Mutational analysis of a minibinder against a DUF6378 domain-containing protein

The site posed the problem of covering a greasy, largely helical surface while accommodating the charged side chains at its edge. The target was a DUF6378 domain-containing protein from a marine sediment metagenome, and the binder was a 70-residue miniprotein. All structures and effects on binding are a model's predictions, not measurements.

Target sequence: MGQKHIEFVFDDAKKTIIQRGEERDQPDGERTIPRCVTAFNAITGHKLSNCDGWLFMEVLKKCRSVQGAYKYDDYRDGLGYAALRAEEARMEEEERQSNATAEMPVLSEEDKRIKEQYGV

Starting binder: SEEEEFQKMKKKIIELAKSGKHKEALKEIKKFIKKAKKHGNPFALASLAEALQESGQPVLFLMVLYGLVN

In silico complex, binder last:
Amino acid sequence: MGQKHIEFVFDDAKKTIIQRGEERDQPDGERTIPRCVTAFNAITGHKLSNCDGWLFMEVLKKCRSVQGAYKYDDYRDGLGYAALRAEEARMEEEERQSNATAEMPVLSEEDKRIKEQYGV
Amino acid sequence: SEEEEFQKMKKKIIELAKSGKHKEALKEIKKFIKKAKKHGNPFALASLAEALQESGQPVLFLMVLYGLVN
């Protein structure tokens, strides 16, 4: 039983993301999006997130997919960018939860008094 | 024609960017974005963005995409 084209597209998008991740210093854009967002914000004064950068890549591929001759890569790449955006969103959520847990202020002042009291 | 004008502007922008004249390229990009929006042509913006990406111009590429989305 052969693989359905839908399954092939998902597998190919996964393979492409992994391969491009291993080439992280290449100028192709996938690993440079966070660096580009940083530079863009510094130049313009905007506050784009890395999630916004991946969203822009998704929009680009959707625009390309409805224009000109059929190009399979536009559809596959759009899937990959959606996955990269999802991973970025997860990492940002984990950072928010970690900061909230690690920086609970309820202990800050009393902990300081106790540390001073025992010389730690 | 509208398409010929966008292609001429795109070619100029790419030439400026590859020559390291990023300030001039950005000025032309802003003109390009304004014209594309006046004509309701997001595909011209996508075409320019792709050309900038392929030319190793990732910051200018993102500026065009910002214009496309906003």

At the start, binder helix 4 laid P58, F61, L62, M63, L65, Y66, L68 and V69 across a target patch that included C36, F40, F56, V59 and L60. Binder helix 3 met target C63, V66 and Q67, and its E50 formed a salt bridge with target R64. Each step mutated the best design so far, called the parent. All mutations were in the binder.

Step 1. With S47D/L62M, predicted binding moved sharply upward. S47 in helix 3 had made no stable contact, whereas D47 formed a salt bridge with target R64. In helix 4, the longer, flexible M62 kept target C36 and F40 and exchanged V37 for F56, while binder P58 loosened from target C36. Either charge pairing or better nonpolar fit could explain the gain. Both mutations were carried forward.

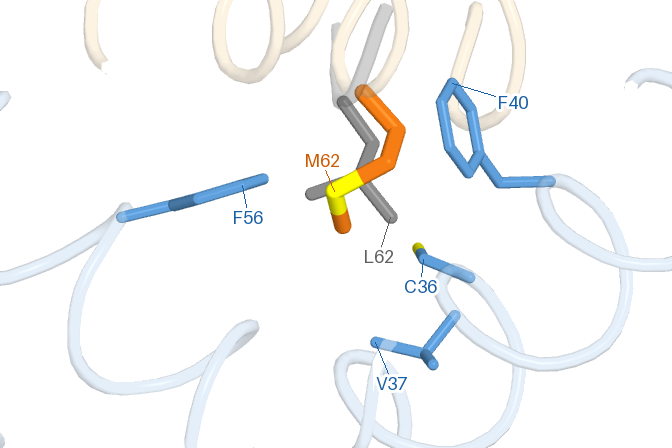
L62M beside target C36, V37, F40 and F56, with the old side chain gray, the new one orange and target residues blue. In every panel, a dashed line is a polar contact in that particular model; the text follows the consensus of the predictions, so the two can differ.

Step 2. The L68F variant was modelled as a much weaker binder. Both side chains at this helix 4 position rested against target V59 and C63, so the contacts did not explain the loss. A rigid ring may have fitted the space poorly. L68 was retained.

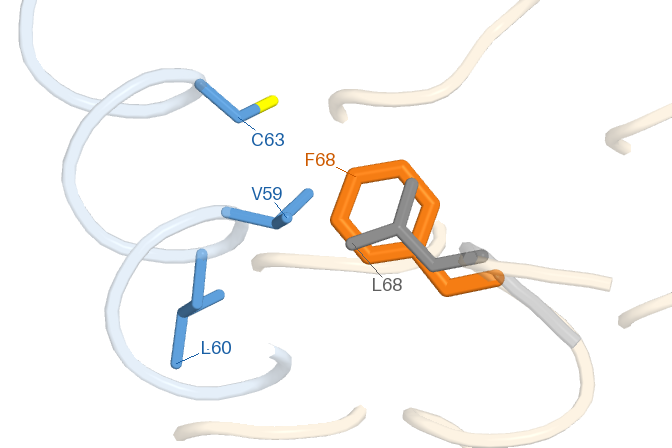
L68F with target V59, L60 and C63.

Step 3. Per the model, A46S/M62Y/M63D/Y66S probably lowered affinity greatly, and no reliable complex emerged. Binder M62, M63 and Y66 had all touched target F40, while A46 grazed target L60, C63 and R64. Putting a charge beside F40 and removing the ring at 66 plausibly disrupted the nonpolar core, although no mutation was tested separately. The parent stood.

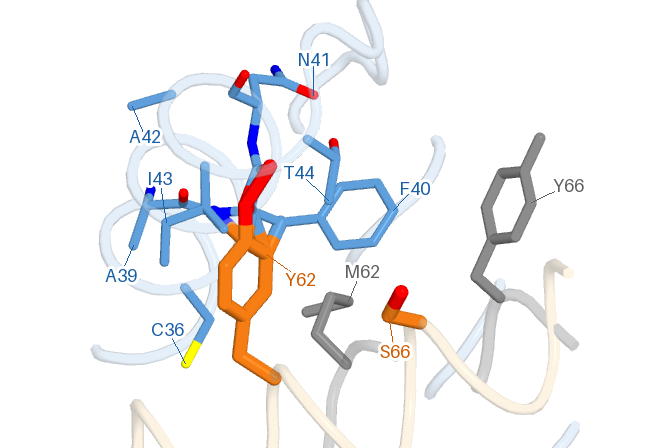
M62Y and Y66S near target C36, F40, I43 and T44.

Step 4. The D47W/A49G/L65A/N70S variant was predicted to engage the target far less strongly than the parent and was discarded. Its placement was uncertain. Tryptophan could not replace the salt bridge to target R64, and alanine lacked the reach of binder L65 toward target F56 and L60. Binder A49 and N70 had made only glancing contacts, though glycine might also have destabilized helix 3.

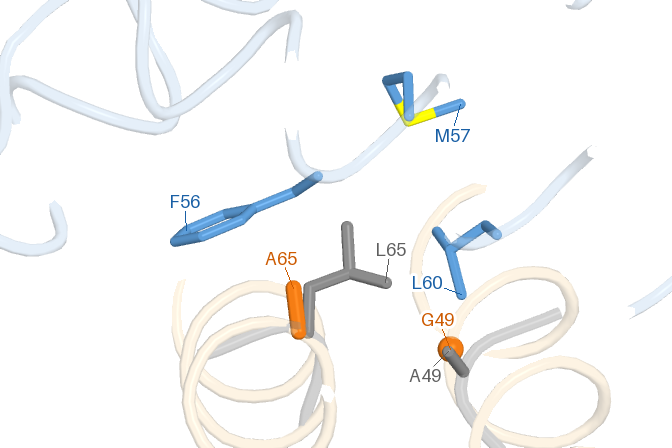
L65A and A49G with target F56, M57 and L60.

Step 5. For N70H, computed binding showed no clear movement. N70, the binder's terminal residue, had only brushed target F56, and histidine made no persistent contact. The position appeared to contribute little, and the parent was kept.

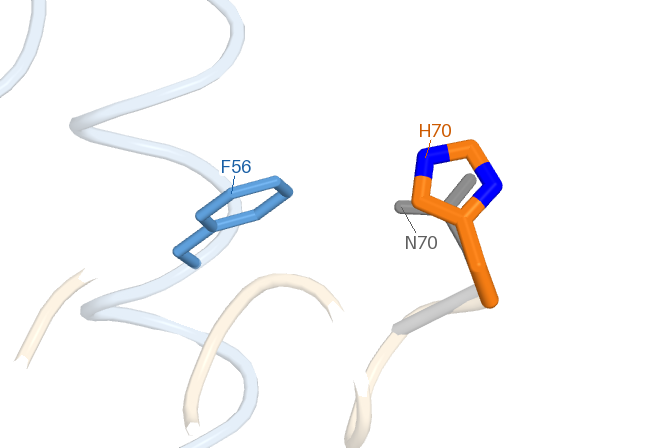
N70H next to target F56.

Step 6. Modelled with the target, Y66R/L68I seemed a far weaker binder. It could not be placed with confidence. Binder Y66 had nestled among target F40, H46, L48 and F56, a setting probably ill suited to arginine's charge. Isoleucine also branches closer to the backbone than L68, which had met target V59 and C63. Neither mutation was adopted.

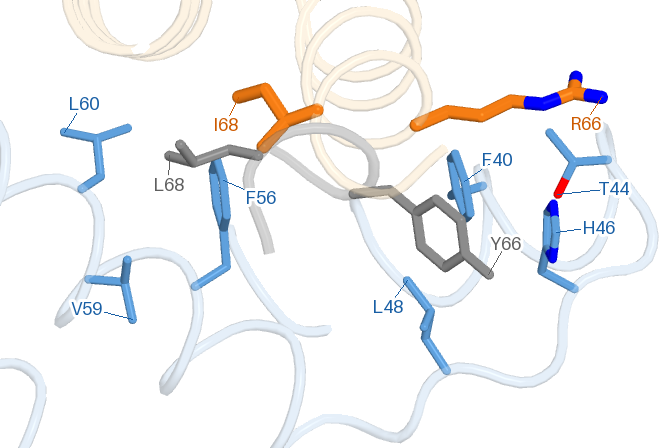
Y66R and L68I with target F40, H46, L48, F56, V59 and L60.

Step 7. According to the model, Y66H/N70A probably reduced affinity. H66 still touched target F40, H46 and F56 but no longer reached L48, and A70 lost the light contact with target F56. Because losing that contact had been harmless in step 5, the smaller, more polar ring at 66 was the likelier cause. The parent remained.

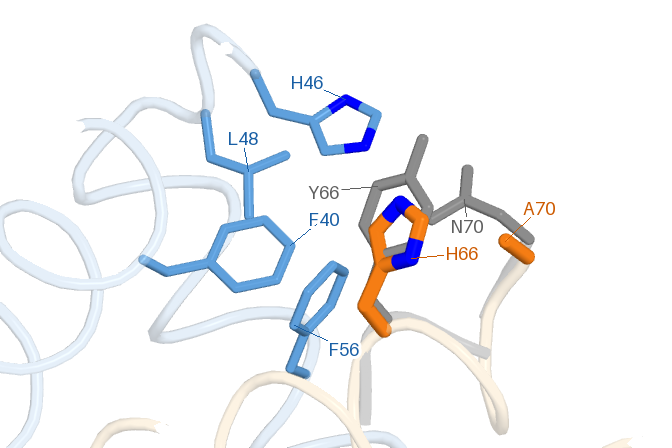
Y66H and N70A with target F40, H46, L48 and F56.

Step 8. The K8A variant was expected to bind about as strongly as the parent. Neither lysine nor alanine at this helix 1 position had a lasting contact with the target, consistent with a site outside the interface. It was not kept.

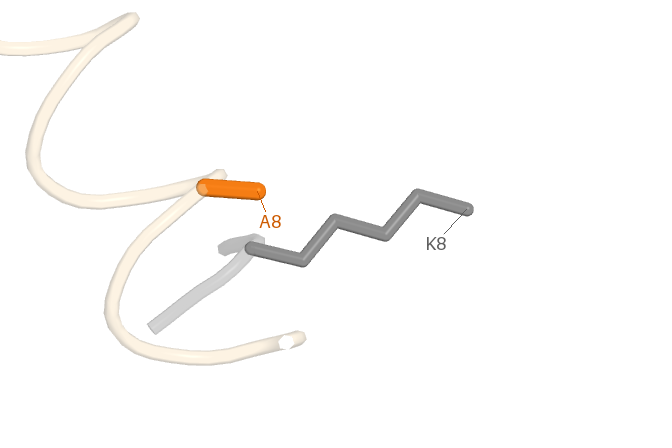
K8A, with no target residue near enough to be drawn.

Step 9. With F43Y/D47S/F61W/L65Q, predicted binding went downward. Y43 preserved the contacts with target C63, V66 and Q67, but S47 gave up the salt bridge to target R64. W61 kept target M57 and traded L60 for I33 and C36, while Q65 set a polar amide against target F56 and L60. Near the target's C terminus, binder H22 gained a hydrogen bond to Q117, and binder H22 and V59 met Y118. The lost charge pair and the amide's greasy surroundings may have outweighed these additions. The parent was unchanged.

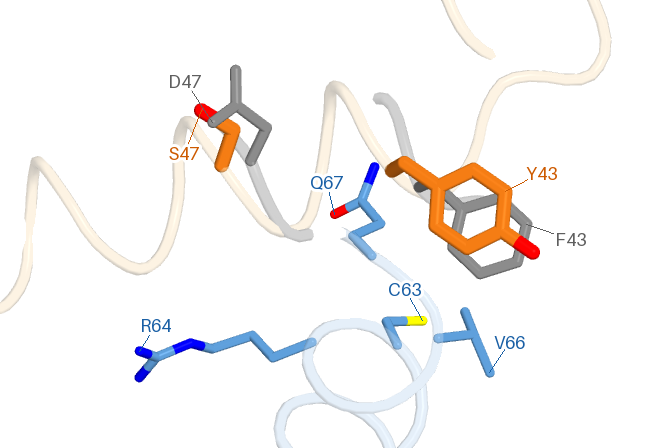
F43Y and D47S with target C63, R64, V66 and Q67.

Step 10. The K10E/E15D/Q53E/M63F variant appeared in the model to be a stronger binder. Positions 10 and 15 in helix 1 stayed clear of the target, and E53, like Q53, only skimmed target M57. F63 kept target F40 and T44 and added I43, which binder V59 released. Binder Y66 also gained a hydrogen bond to target H46. Fuller coverage by the aromatic ring was a plausible explanation, though it was not isolated. This variant became the parent.

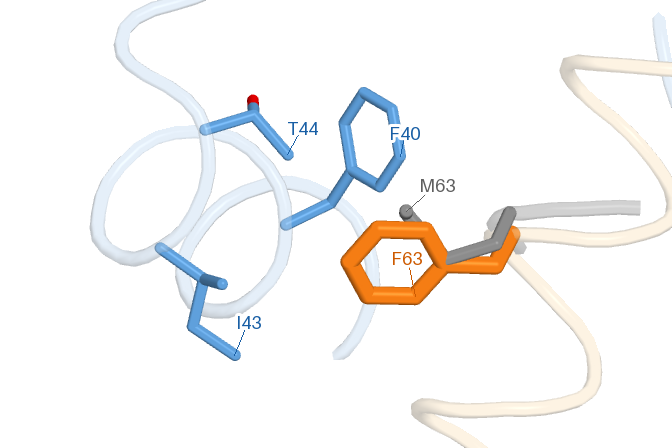
M63F with target F40, I43 and T44.

Step 11. The model suggested that V59L/F61L left affinity essentially unaltered. L59 settled against target A39 and F40, where valine had only grazed A39 and I43. L61 lost target L60 and scarcely reached M57. Elsewhere, binder A49 met target L60, and binder E50 and E53 formed salt bridges with target K71 and K61, respectively. Gains and losses may have cancelled, and the parent was retained.

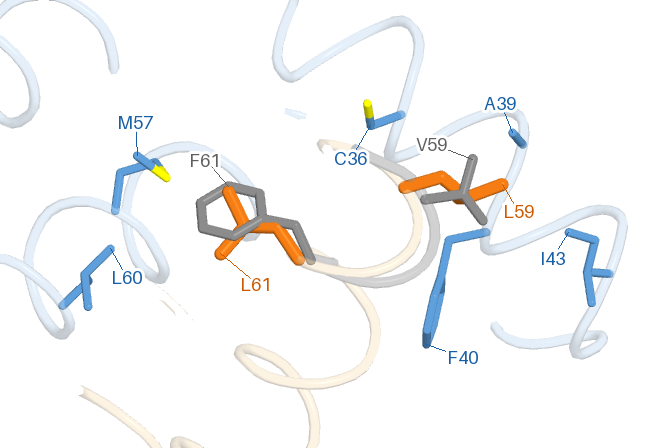
V59L and F61L with target A39, F40, I43, M57 and L60.

Step 12. The F43V/A46L/M62G/V69T variant was predicted to bind far less strongly than the parent. No dependable arrangement was found. Glycine removed the side chain that had spanned target C36, F40 and F56, and valine shortened the one facing target C63, V66 and Q67. L46 may have crowded helix 3 against the target, while T69 brought a hydroxyl toward target F56 and V59. None was carried forward.

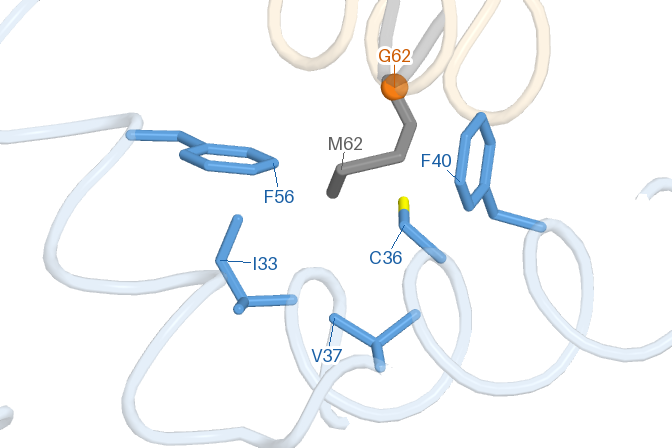
M62G, laid onto the parent's pose, with target I33, C36, V37, F40 and F56.

Step 13. For F63L/V69I, the computed direction was steeply downward. L63 held target F40 but lost I43 and T44, although binder V59 regained target I43. I69 touched target F56 and V59, as valine had. Reduced coverage at 63 offered the more visible explanation, but crowding by the larger I69 could not be excluded. The parent stayed.

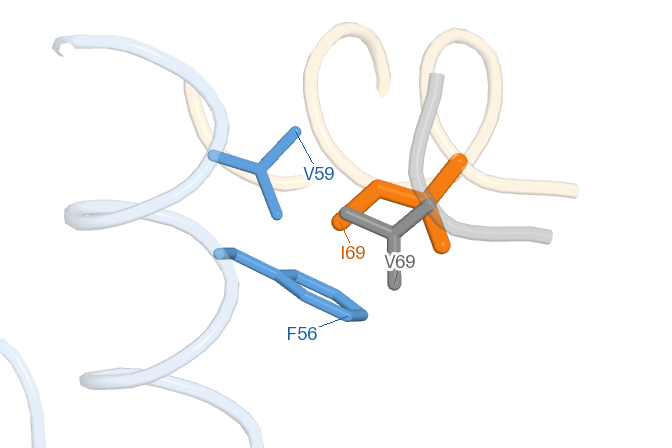
V69I with target F56 and V59.

Step 14. In the model, E50P/F63L was seemingly a much weaker binder. The complex was too uncertain to assign contacts. Binder E50 had lain against target R64 and paired with its charge, despite the nearby like charge of target D74. Proline removed that carboxylate and probably distorted helix 3, while leucine again replaced the ring at 63. Both were set aside.

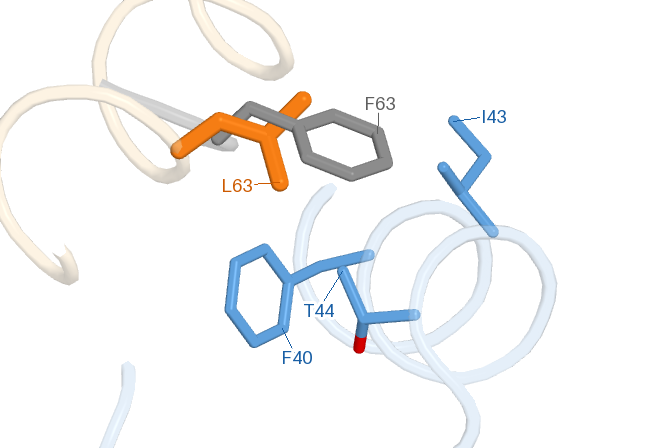
F63L with target F40, I43 and T44.

Step 15. Per the model, P58I/F63L/L68T/V69L probably cut affinity severely, leaving no credible binding geometry. Binder P58 had only lightly touched target C36. T68 was shorter and more polar than the leucine that had covered target V59, L60 and C63, and L69 added bulk toward target F56 and V59. Every variant containing F63L had fared poorly, but always alongside other mutations. The parent was kept.

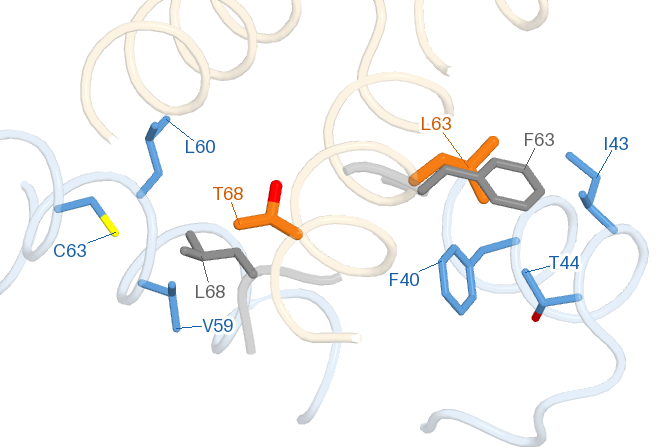
F63L and L68T with target F40, I43, T44, V59, L60 and C63.

Step 16. The F61M variant was predicted to engage the target more strongly than the parent. M61 kept target M57 and relinquished L60, while binder V59 now rested on target C36 and A39. A flexible, unbranched side chain may have let helix 4 seat better than the rings or branched leucine tried here, though the contacts alone did not establish why. F61M was carried forward.

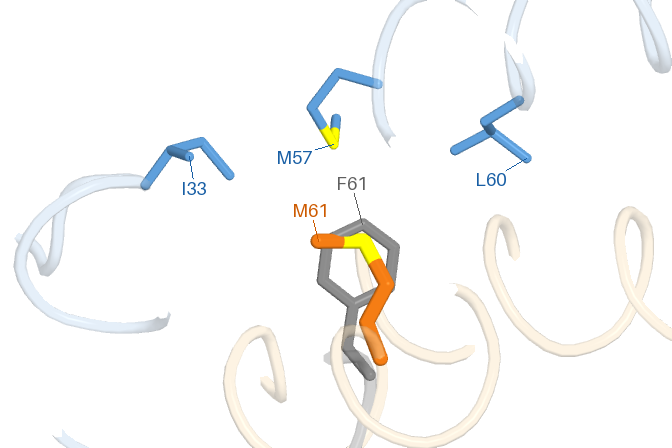
F61M with target I33, M57 and L60.

Step 17. With D47Y/E53R/V59A/L68G, predicted binding fell sharply, and the binder had no well-defined position. In the parent, D47 and E53 had formed salt bridges with target R64 and K61. Tyrosine removed one charge, and arginine reversed the other, probably repelling target K61. A59 and G68 also stripped away nonpolar surface that had met target C36 and A39, and target V59 and C63, respectively. The variant was dropped.

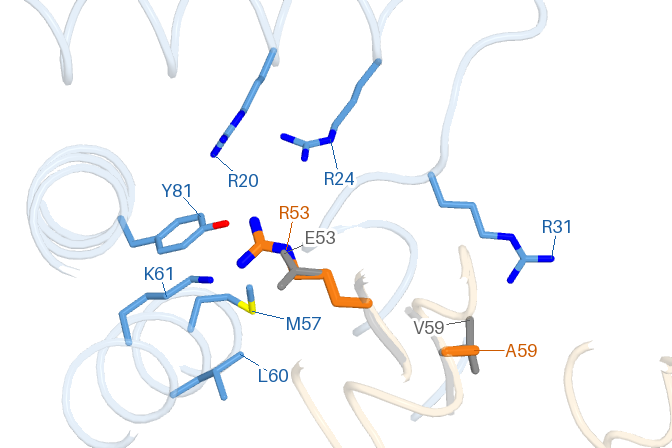
E53R and V59A, laid onto the parent's pose, with target residues including M57, L60, K61 and Y81.

The best design came from step 16 and carried K10E/E15D/S47D/Q53E/F61M/L62M/M63F. It was predicted to bind far better than the starting design, through a confidently modelled interface.

Final binder: SEEEEFQKMEKKIIDLAKSGKHKEALKEIKKFIKKAKKHGNPFALADLAEALEESGQPVLMMFVLYGLVN

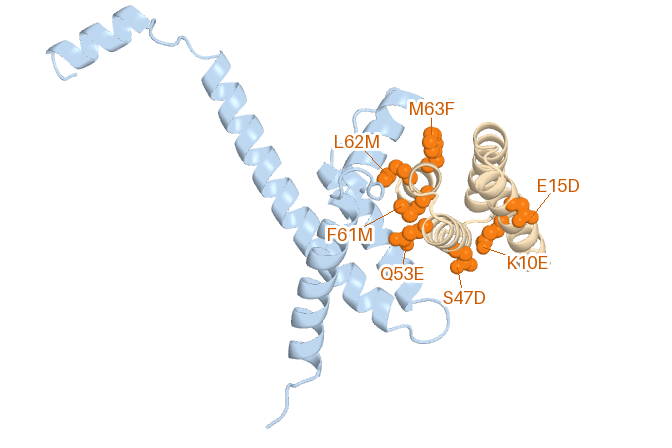
The final complex, with the target pale blue, the binder pale orange and side chains that differ from the start as orange spheres.

For this target, the predictions favored a closely fitted nonpolar helix flanked by acidic residues. Around target F40, they favored methionine at binder position 62, phenylalanine at 63 reaching target I43 and T44, and tyrosine at 66 reaching target L48 and hydrogen-bonding to target H46. The aliphatic binder residues L65, L68 and V69 covered target F56, V59, L60 and C63, and methionine was preferred to phenylalanine at 61, beside target M57. On helix 3, the favored design set F43 against target C63, V66 and Q67 and kept a small A46. Its carboxylates at 47, 50 and 53 complemented target R64, K71 and K61. Binder positions 8 and 70 appeared to matter little.

The predictions argued against an aromatic ring at binder position 68. Less directly, since those mutations came in groups, they disfavored polar or truncated side chains in the nonpolar core, leucine at 63, loss of the acidic residues, and proline or glycine within the contacting helices.